Tuning a minibinder against a Corynebacterium molybdenum cofactor biosynthesis protein

The target was a molybdenum cofactor biosynthesis protein from Corynebacterium, possibly just one domain of the full protein. The site was a mostly helical patch of its surface, and the binder was a 77-residue minibinder that addressed it with two helices.

Target sequence: MAEQIPGRGVVIVASTRAARGVYRDETGPRLASWLEGRGLEVGEPRVVADRDVAAAVAEALAPPRPRVLITTGGTGIGPEDQTVEAVYPHLERELPGIVQELIRRGVEHGPASAVLTRGVAGLVGDTFVATLPGSPGAVEDGIAVIDPILGHLVGQARGGENHANHGSHGNHG

Starting binder: MTPREVRAWFLRTPLTFLRTLAGIIIRYLESPDRGSAEGRRAFRRRLRMNFAFHRSQMRQIREEYREARRRERERRQ

Computed backbone of the complex, before any changes:
């Protein structure tokens, strides 16, 4: 079982069609279940239309802030895709390696169009934030990339937790 | 979108802008980097991003409102 991370988690789903009830979003519940499995208290995912994602993000990041905020959807190149622009002004420290790995996995295992996605990840104070594409496959890739390092990310964001000594034992170099 | 829906979006947008702006300012004032050149550069960058996004949203709202009004007039003919 992976390291438990007490605190709040928030999931925001940016999908105009899901917000209108055209279909039931399954990506939000998957993300919430993942974060709950890591020990976070996560309410229901907040499903919003793309035009409302900035308000939802700003509300989620108002004090008291969660430990983790994950968004899904709104990361493409279309005119309604606003999630990256809505999140980016909040980020104090960007973590571009996470986004690079997400794109790499998407290109290797998904459609060629995965290279067109845009995403950001980083810190807002002691809160870790990541934006994921809205497909089930992209959500699974996001979990695969973030889950192994999540405890380290939130520990270093606080500056007082010594998770940096979780180094690999297999370094025989 | 209807003209009413665009108007609601227009009314919400300044609140989002101000909430984000307040967060940027408060976190900067609480930051240990507050007086440093690096801290000031990051702060100005975040301010620019928030203003640029707000400007983009206001432009989109204006365009949506014009389109919504045009469709409404066409339906009345």
């Amino acid at each position: 079982m992976a390291e438990q991370i007490p605190g709040r988690g928030v999931v925001i789903v940016a999908s105009t069609r899901a917000a209108r009830g055209v279909y039931r979003d399954e990506t939000g519940p998957r993300l919430a279940s993942w974060l709950e499995g890591r020990g976070l208290e996560v309410g229901e995912p907040r499903v919003v239309a793309d035009r409302d994602v900035a308000a939802a993000v700003a509300e989620a990041l108002a004090p008291p802030r969660p430990r983790v905020l994950i968004t899904t959807g709104g990361t493409g190149i279309g005119p309604e895709d606003q999630t990256v622009e809505a999140v980016y002004p909040h980020l104090e420290r960007e973590l571009p390696g996470i986004v690079q790995e997400l794109i790499r996995r998407g290109v290797e295992h998904g459609p060629a169009s995965a290279v067109l996605t845009r995403g950001v990840a980083g810190l807002v104070g002691d809160t870790f934030v990541a934006t994921l594409p809205g497909s089930p496959g992209a959500v699974e890739d996001g979990i695969a990339v973030i889950d192994p390092i999540l405890g380290h990310l939130v520990g270093q964001a606080r500056g007082g937790e010594n998770h940096a000594n979780h180094g690999s034992h297999g370094n025989h170099g | 979108m209807t003209p009413r829906e665009v108007r609601a979006w227009f009314l919400r947008t300044p609140l989002t802008f101000l909430r984000t702006l307040a967060g940027i300012i408060i976190r900067y004032l609480e930051s240990p980097d507050r007086g440093s050149a690096e801290g000031r550069r990051a702060f100005r960058r975040r301010l620019r991003m928030n203003f640029a996004f707000h400007r983009s949203q206001m432009r989109q709202i204006r365009e949506e409102y014009r389109e919504a009004r045009r469709r409404e007039r066409e339906r009345r003919q």

On the target, one helical stretch supplied Arg51, Asp52, Ala54, Ala55, Ala58 and Glu59. Another supplied Gln82, Glu85, Ala86, Tyr88, Pro89 and His90, leading through Leu91 to Glu92 on a strand. The site thus mixed small alanines and exposed rings with several acidic side chains.

Every verdict on binding here came from a computed assessment of a computed structure, and nothing was measured. At each step, a script made one or two mutations in the best design so far, called the parent. Mutated residues always belong to the binder.

Step 1. With arginine 46 to isoleucine and methionine 49 to tryptophan in place, the target was predicted to be engaged far worse than by the parent. Both residues sat on the binder's second helix, where Arg46 had rested against the target's Pro89, Leu91 and Glu92, and Met49 against Tyr88 and Pro89. The variant could not be placed reliably on the target, so there were no new contacts to inspect. Isoleucine removed a long, charged side chain and tryptophan added considerable bulk, and either could have been responsible. The parent was kept.

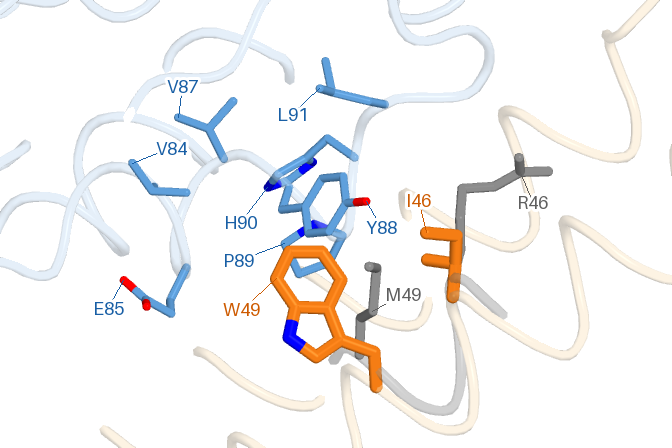
Arginine 46 to isoleucine and methionine 49 to tryptophan, overlaid on the parent's pose near the target's Tyr88, Pro89 and Leu91, with old side chains in gray, new ones in orange and target residues in blue. These views use one predicted model apiece and draw its polar contacts as dashes; the description keeps to bonds found in a majority of the models.

Step 2. With arginine 40 to leucine applied, binding was expected to be greatly reduced. Arg40, on the second helix, had no consistent contact with the target, yet the variant lacked a trustworthy docked position. The contacts did not explain this result, and the mutation was dropped.

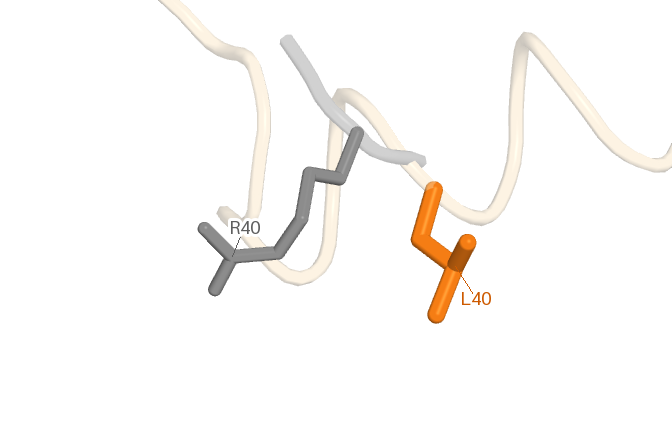
Arginine 40 to leucine, with no target residue near enough to be drawn.

Step 3. The model said that arginine 45 to valine, together with glutamine 60 to asparagine, weakened the interface severely. On the second helix, Arg45 had only grazed the target's Tyr88, Leu91 and Glu94, while Gln60 had formed a hydrogen bond with its Gln82. No dependable complex emerged. Asparagine may have been too short for that bond, and valine is less at home in a helix than arginine, but the two effects could not be separated. Neither mutation was kept.

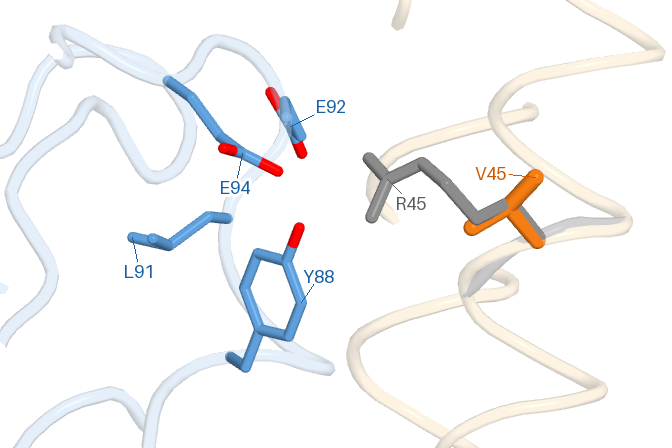
Arginine 45 to valine, overlaid on the parent's pose beside the target's Tyr88, Leu91, Glu92 and Glu94.

Step 4. The bottom line on arginine 19 to glutamine was much poorer predicted binding. From the first helix, Arg19 had lain against the target's Ala58 and Glu59 and formed a salt bridge with the latter. Glutamine is shorter and neutral, so it could not supply that charge pairing. This plausibly explained why the variant's placement became uncertain, and Arg19 stayed.

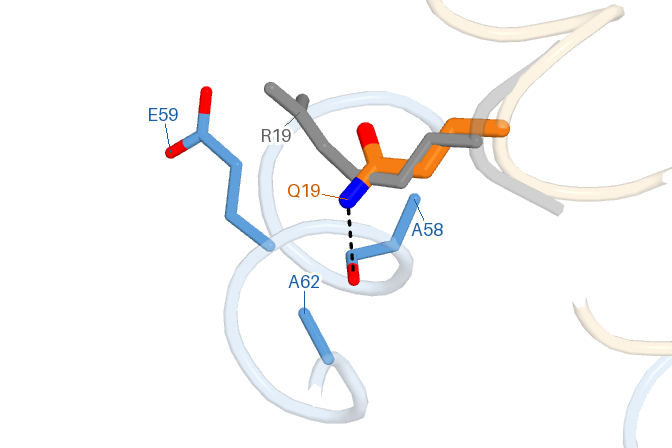
Arginine 19 to glutamine, next to the target's Ala58, Glu59 and Ala62.

Step 5. With glutamine 57 to leucine in place, the modelled binder engaged the target far less well than the parent did. Gln57, on the second helix, had just brushed the target's Arg51, Ala54 and Gln82, and the leucine variant found no convincing pose. A purely hydrophobic side chain may have suited those mostly polar neighbours badly, although such faint contacts hardly accounted for so large a loss. The parent was unchanged.

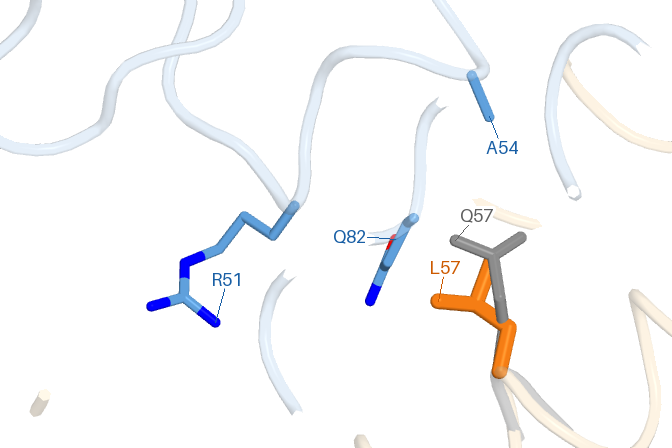
Glutamine 57 to leucine, overlaid on the parent's pose near the target's Arg51, Ala54 and Gln82.

Step 6. Once arginine 27 to alanine and glutamine 57 to lysine were applied, computed binding fell steeply. Arg27, on the first helix, had touched the target's Glu92 and Val124 and made a salt bridge with Glu92, though it also sat near the positive charge of Arg65. Alanine removed the attraction along with the repulsion, while Lys57 may have brought a new positive charge close to the target's Arg51. With no reliable structure and two simultaneous changes, the cause stayed open. Both mutations were discarded.

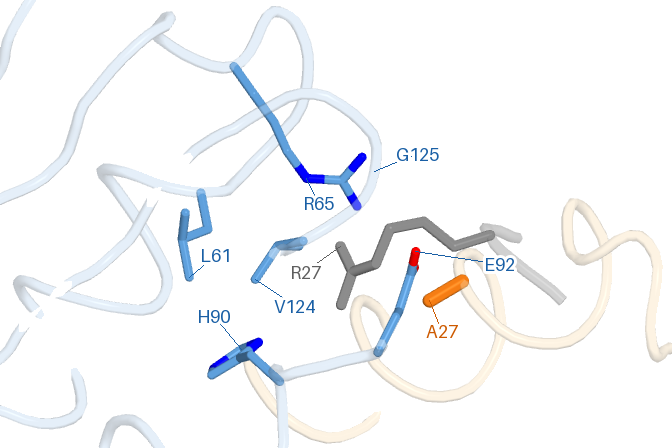
Arginine 27 to alanine, among the target's Arg65, His90, Glu92 and Val124.

Step 7. According to the model, isoleucine 24 to arginine weakened the interface drastically. Ile24, on the first helix, had leaned on the target's Pro89, a natural pairing of a hydrocarbon side chain with a nonpolar ring. The arginine variant could not be docked with any certainty. A long, charged residue was probably a poor substitute at this small hydrophobic contact, even with the target's Glu92 nearby. Ile24 remained.

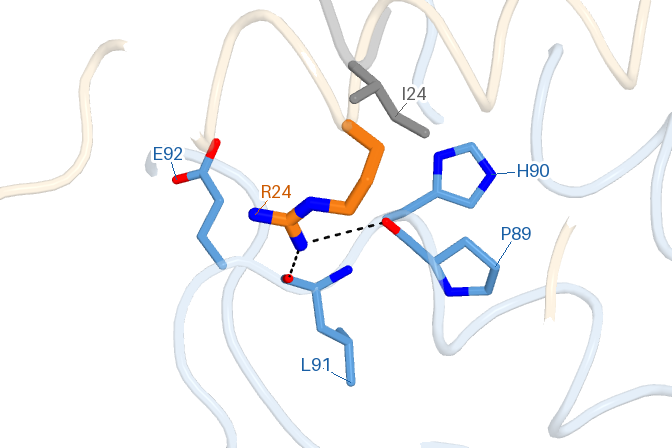
Isoleucine 24 to arginine, facing the target's Pro89, His90, Leu91 and Glu92.

Step 8. For arginine 46 to phenylalanine, the predicted result was far poorer binding. This time position 46 changed alone, and again no credible complex replaced the one in which Arg46 met the target's Pro89, Leu91 and Glu92. A rigid aromatic ring has neither charge nor hydrogen bond donors, so the result suggested that this spot needed flexibility, a polar tip or both. The starting design was still the parent.

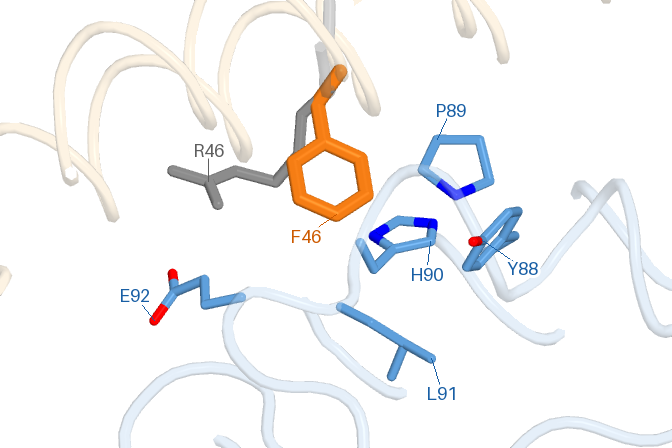
Arginine 46 to phenylalanine, overlaid on the parent's pose by the target's Tyr88, Pro89, Leu91 and Glu92.

Step 9. With proline 14 to valine and arginine 46 to lysine in place, the target was predicted to be engaged better than by the parent. Lys46 no longer touched the target's Glu92, but it lay along Tyr88 and Pro89 and donated a hydrogen bond to the backbone of Leu91. Lysine kept the positive charge and flexible stem that isoleucine and phenylalanine had lacked. Position 14 had no stable target contact before or after, though replacing a proline may have steadied the first helix.

Elsewhere, the binder's Thr20 gained contact with the target's Pro89, Arg45 with Tyr88, and Met49 with Glu85. The binder's Arg19 lost its close fit against Ala58 and Glu59, and Arg27 was no longer near the repelling Arg65. Neither mutation could be credited alone, and both were carried into the new parent.

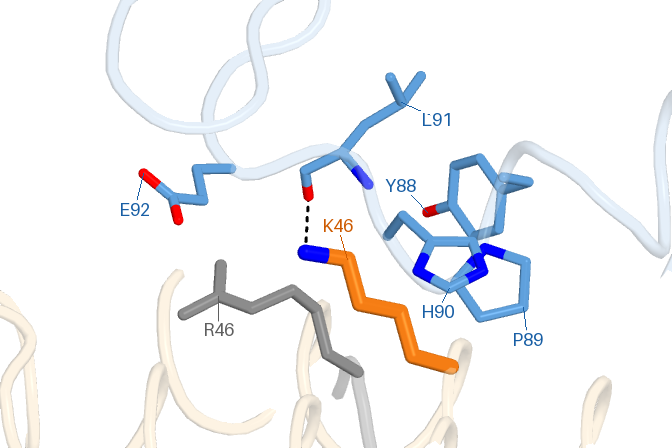
Arginine 46 to lysine, alongside the target's Tyr88, Pro89 and Leu91.

Step 10. With isoleucine 24 to valine and arginine 27 to valine applied, binding was expected to drop sharply. In the new parent, Ile24 still met the target's Pro89, while Arg27 hydrogen bonded to the Pro89 backbone, lay against His90 and Glu92, and kept its salt bridge with Glu92. The variant had no well-defined position on the target. Valine could make neither of those polar links at 27 and offered less nonpolar surface at 24, so both changes were suspects. Neither was retained.

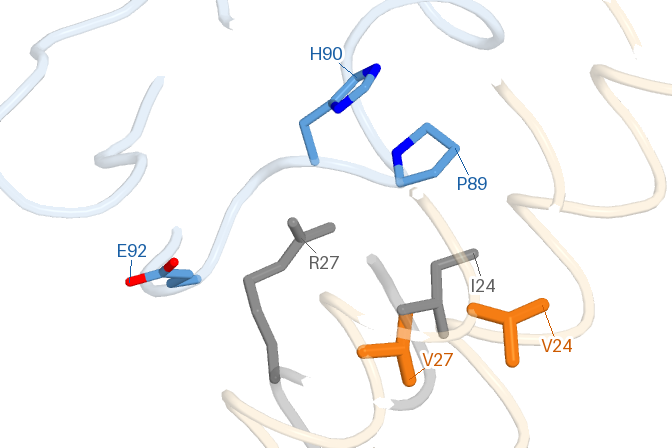
Isoleucine 24 to valine and arginine 27 to valine, overlaid on the parent's pose near the target's Pro89, His90 and Glu92.

Step 11. The model indicated that arginine 12 to glutamate weakened the interface. Arg12, on the first helix, had formed a salt bridge with the target's Asp52. Glu12 instead touched Ala55 and sat close to Glu59, so an attraction had apparently been traded for a repulsion between negative charges. The binder's Arg19 regained the target's Ala58 and Met49 regained Pro89, but Thr20 lost Pro89, and Arg45 and Lys46 both lost Tyr88. The parent kept Arg12.

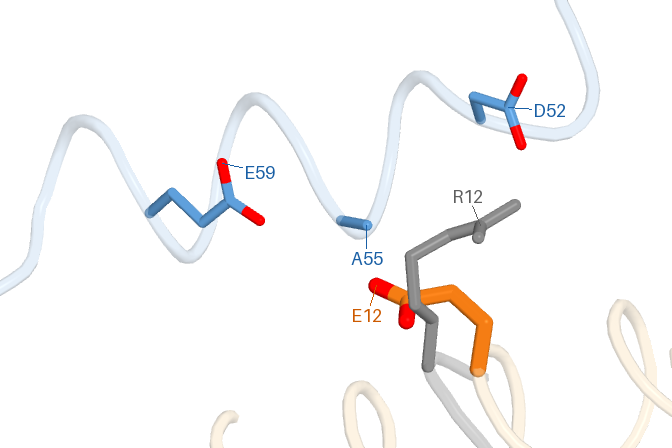
Arginine 12 to glutamate, near the target's Asp52, Ala55 and Glu59.

Step 12. The verdict on methionine 49 to valine was improved predicted binding. Met49 had contacted the target's Glu85 and Tyr88, whereas Val49 touched only Tyr88. Further along the second helix, Phe53 now reached the target's Ala86 and Gln60 hydrogen bonded to Gln82, although Lys46 lost its bond to the Leu91 backbone. A compact side chain may have let the helix settle more comfortably, which would also fit the poor showing of the variant containing Trp49. Val49 joined the parent.

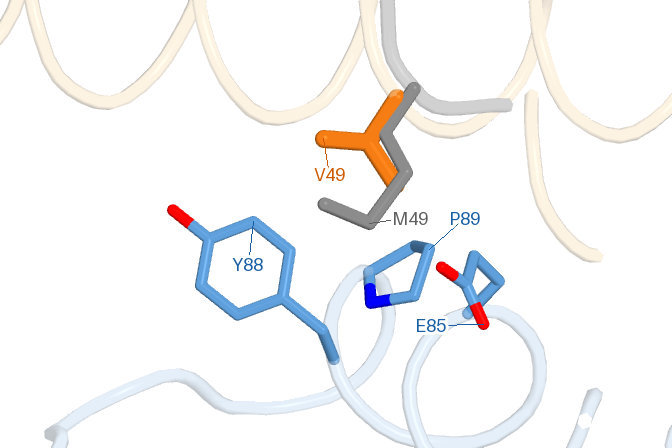
Methionine 49 to valine, beside the target's Glu85, Tyr88 and Pro89.

Step 13. With methionine 1 to tyrosine and arginine 27 to glutamine in place, modelled engagement of the target was far worse than the parent's. Met1, in the loop at the start of the binder, had touched the target's Arg51, and Arg27 had still held the Pro89 backbone, His90 and Glu92. The variant yielded no reliable arrangement. Glutamine can donate hydrogen bonds but cannot form a salt bridge, which offered one explanation, though a role for the tyrosine could not be excluded. Both mutations were set aside.

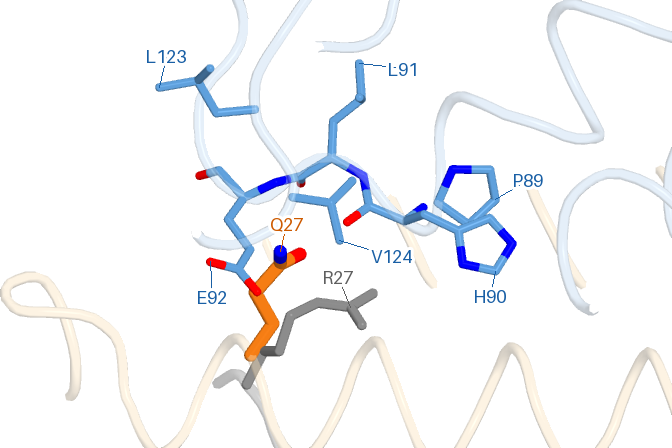
Arginine 27 to glutamine, overlaid on the parent's pose near the target's Pro89, His90 and Glu92.

Step 14. With phenylalanine 53 to leucine applied, binding was predicted to be enhanced. Phe53 had touched the target's Ala54, Gln82, Glu85 and Ala86, and Leu53 kept all but Ala54. The binder's Lys46 recovered its hydrogen bond to the Leu91 backbone and Val49 gained contact with Pro89, while Gln60 lost its bond to Gln82. Leucine is hydrophobic, smaller than phenylalanine and well suited to helices, so it may have filled this spot while letting its neighbours sit closer. This variant became the parent.

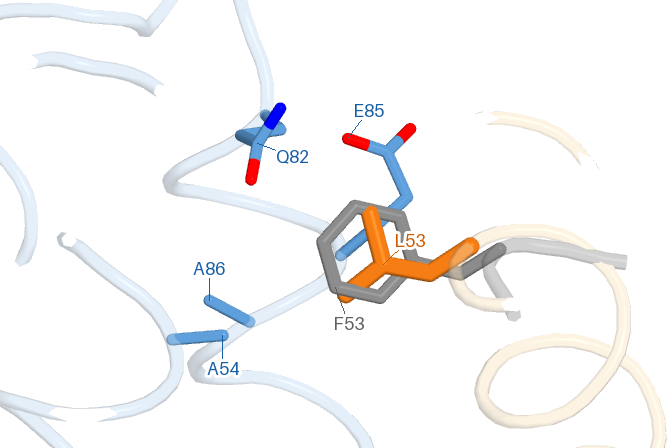
Phenylalanine 53 to leucine, among the target's Ala54, Gln82, Glu85 and Ala86.

Step 15. The model said that arginine 27 to methionine weakened the interface greatly. Methionine preserved much of arginine's length, but could provide neither the salt bridge with the target's Glu92 nor the hydrogen bond to its Pro89 backbone. The variant's placement was unreliable. Because this mutation came alone, it gave the clearest sign that arginine's charged, hydrogen-bonding tip mattered, in keeping with the paired trials of alanine, valine and glutamine. Arg27 stayed.

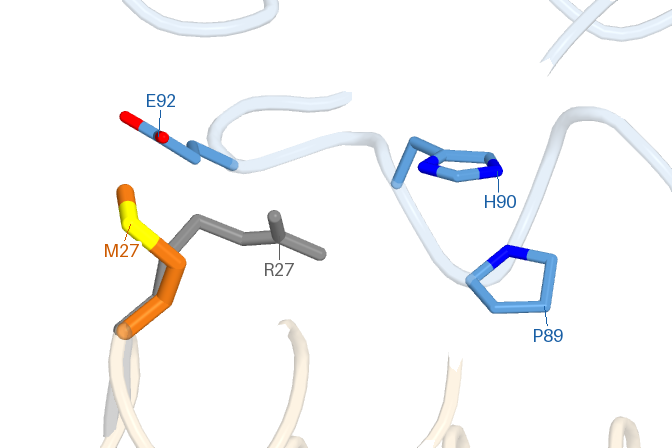
Arginine 27 to methionine, overlaid on the parent's pose by the target's Pro89, His90 and Glu92.

The best design overall came from step 14 and carried proline 14 to valine, arginine 46 to lysine, methionine 49 to valine and phenylalanine 53 to leucine. It was predicted to bind far better than the starting design, and its interface was modelled with confidence.

Final binder: MTPREVRAWFLRTVLTFLRTLAGIIIRYLESPDRGSAEGRRAFRRKLRVNFALHRSQMRQIREEYREARRRERERRQ

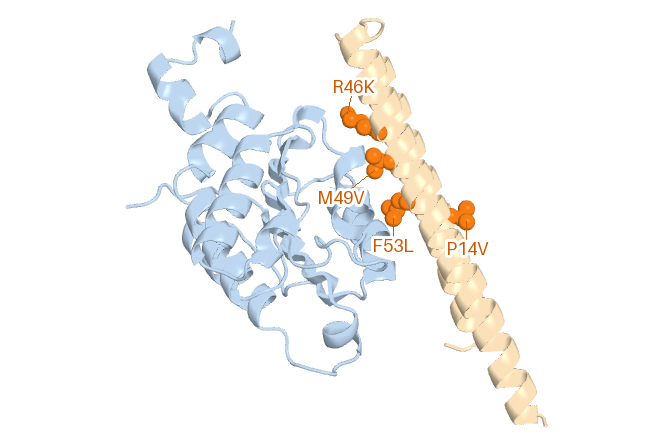
The whole final complex, with the target in pale blue, the binder in pale orange and the side chains that differ from the start as orange spheres.

For this target, the predictions favored positive side chains at the edges of the interface. On the binder, that meant Arg12 opposite the target's Asp52, and Arg27 pairing with Glu92 and bonding to the Pro89 backbone. It also meant a flexible, positive residue at 46, where lysine, introduced together with Val14, reached the backbone of the target's Leu91.

Between those charges, the predictions favored modest hydrophobic side chains: Ile24 on the target's Pro89, Val49 against Glu85, Tyr88 and Pro89, and Leu53 against Gln82, Glu85 and Ala86. In support, the binder's Trp9 met the target's Arg51, Thr16 met Ala54 and Ala55, Thr20 met Pro89 and His90, and Arg45 met Tyr88, while Gln57 hydrogen bonded to Gln82. Trp9, Thr16 and Thr20 were never varied.

The predictions argued against a negative charge at binder position 12, arginine at 24, a neutral residue at 27, an aromatic ring at 46, leucine at 57, and needless bulk at 49 and 53. They also urged caution with Arg19 and Arg40, since replacing either in the starting design was very costly in the model, even though neither was among the final design's steady contacts.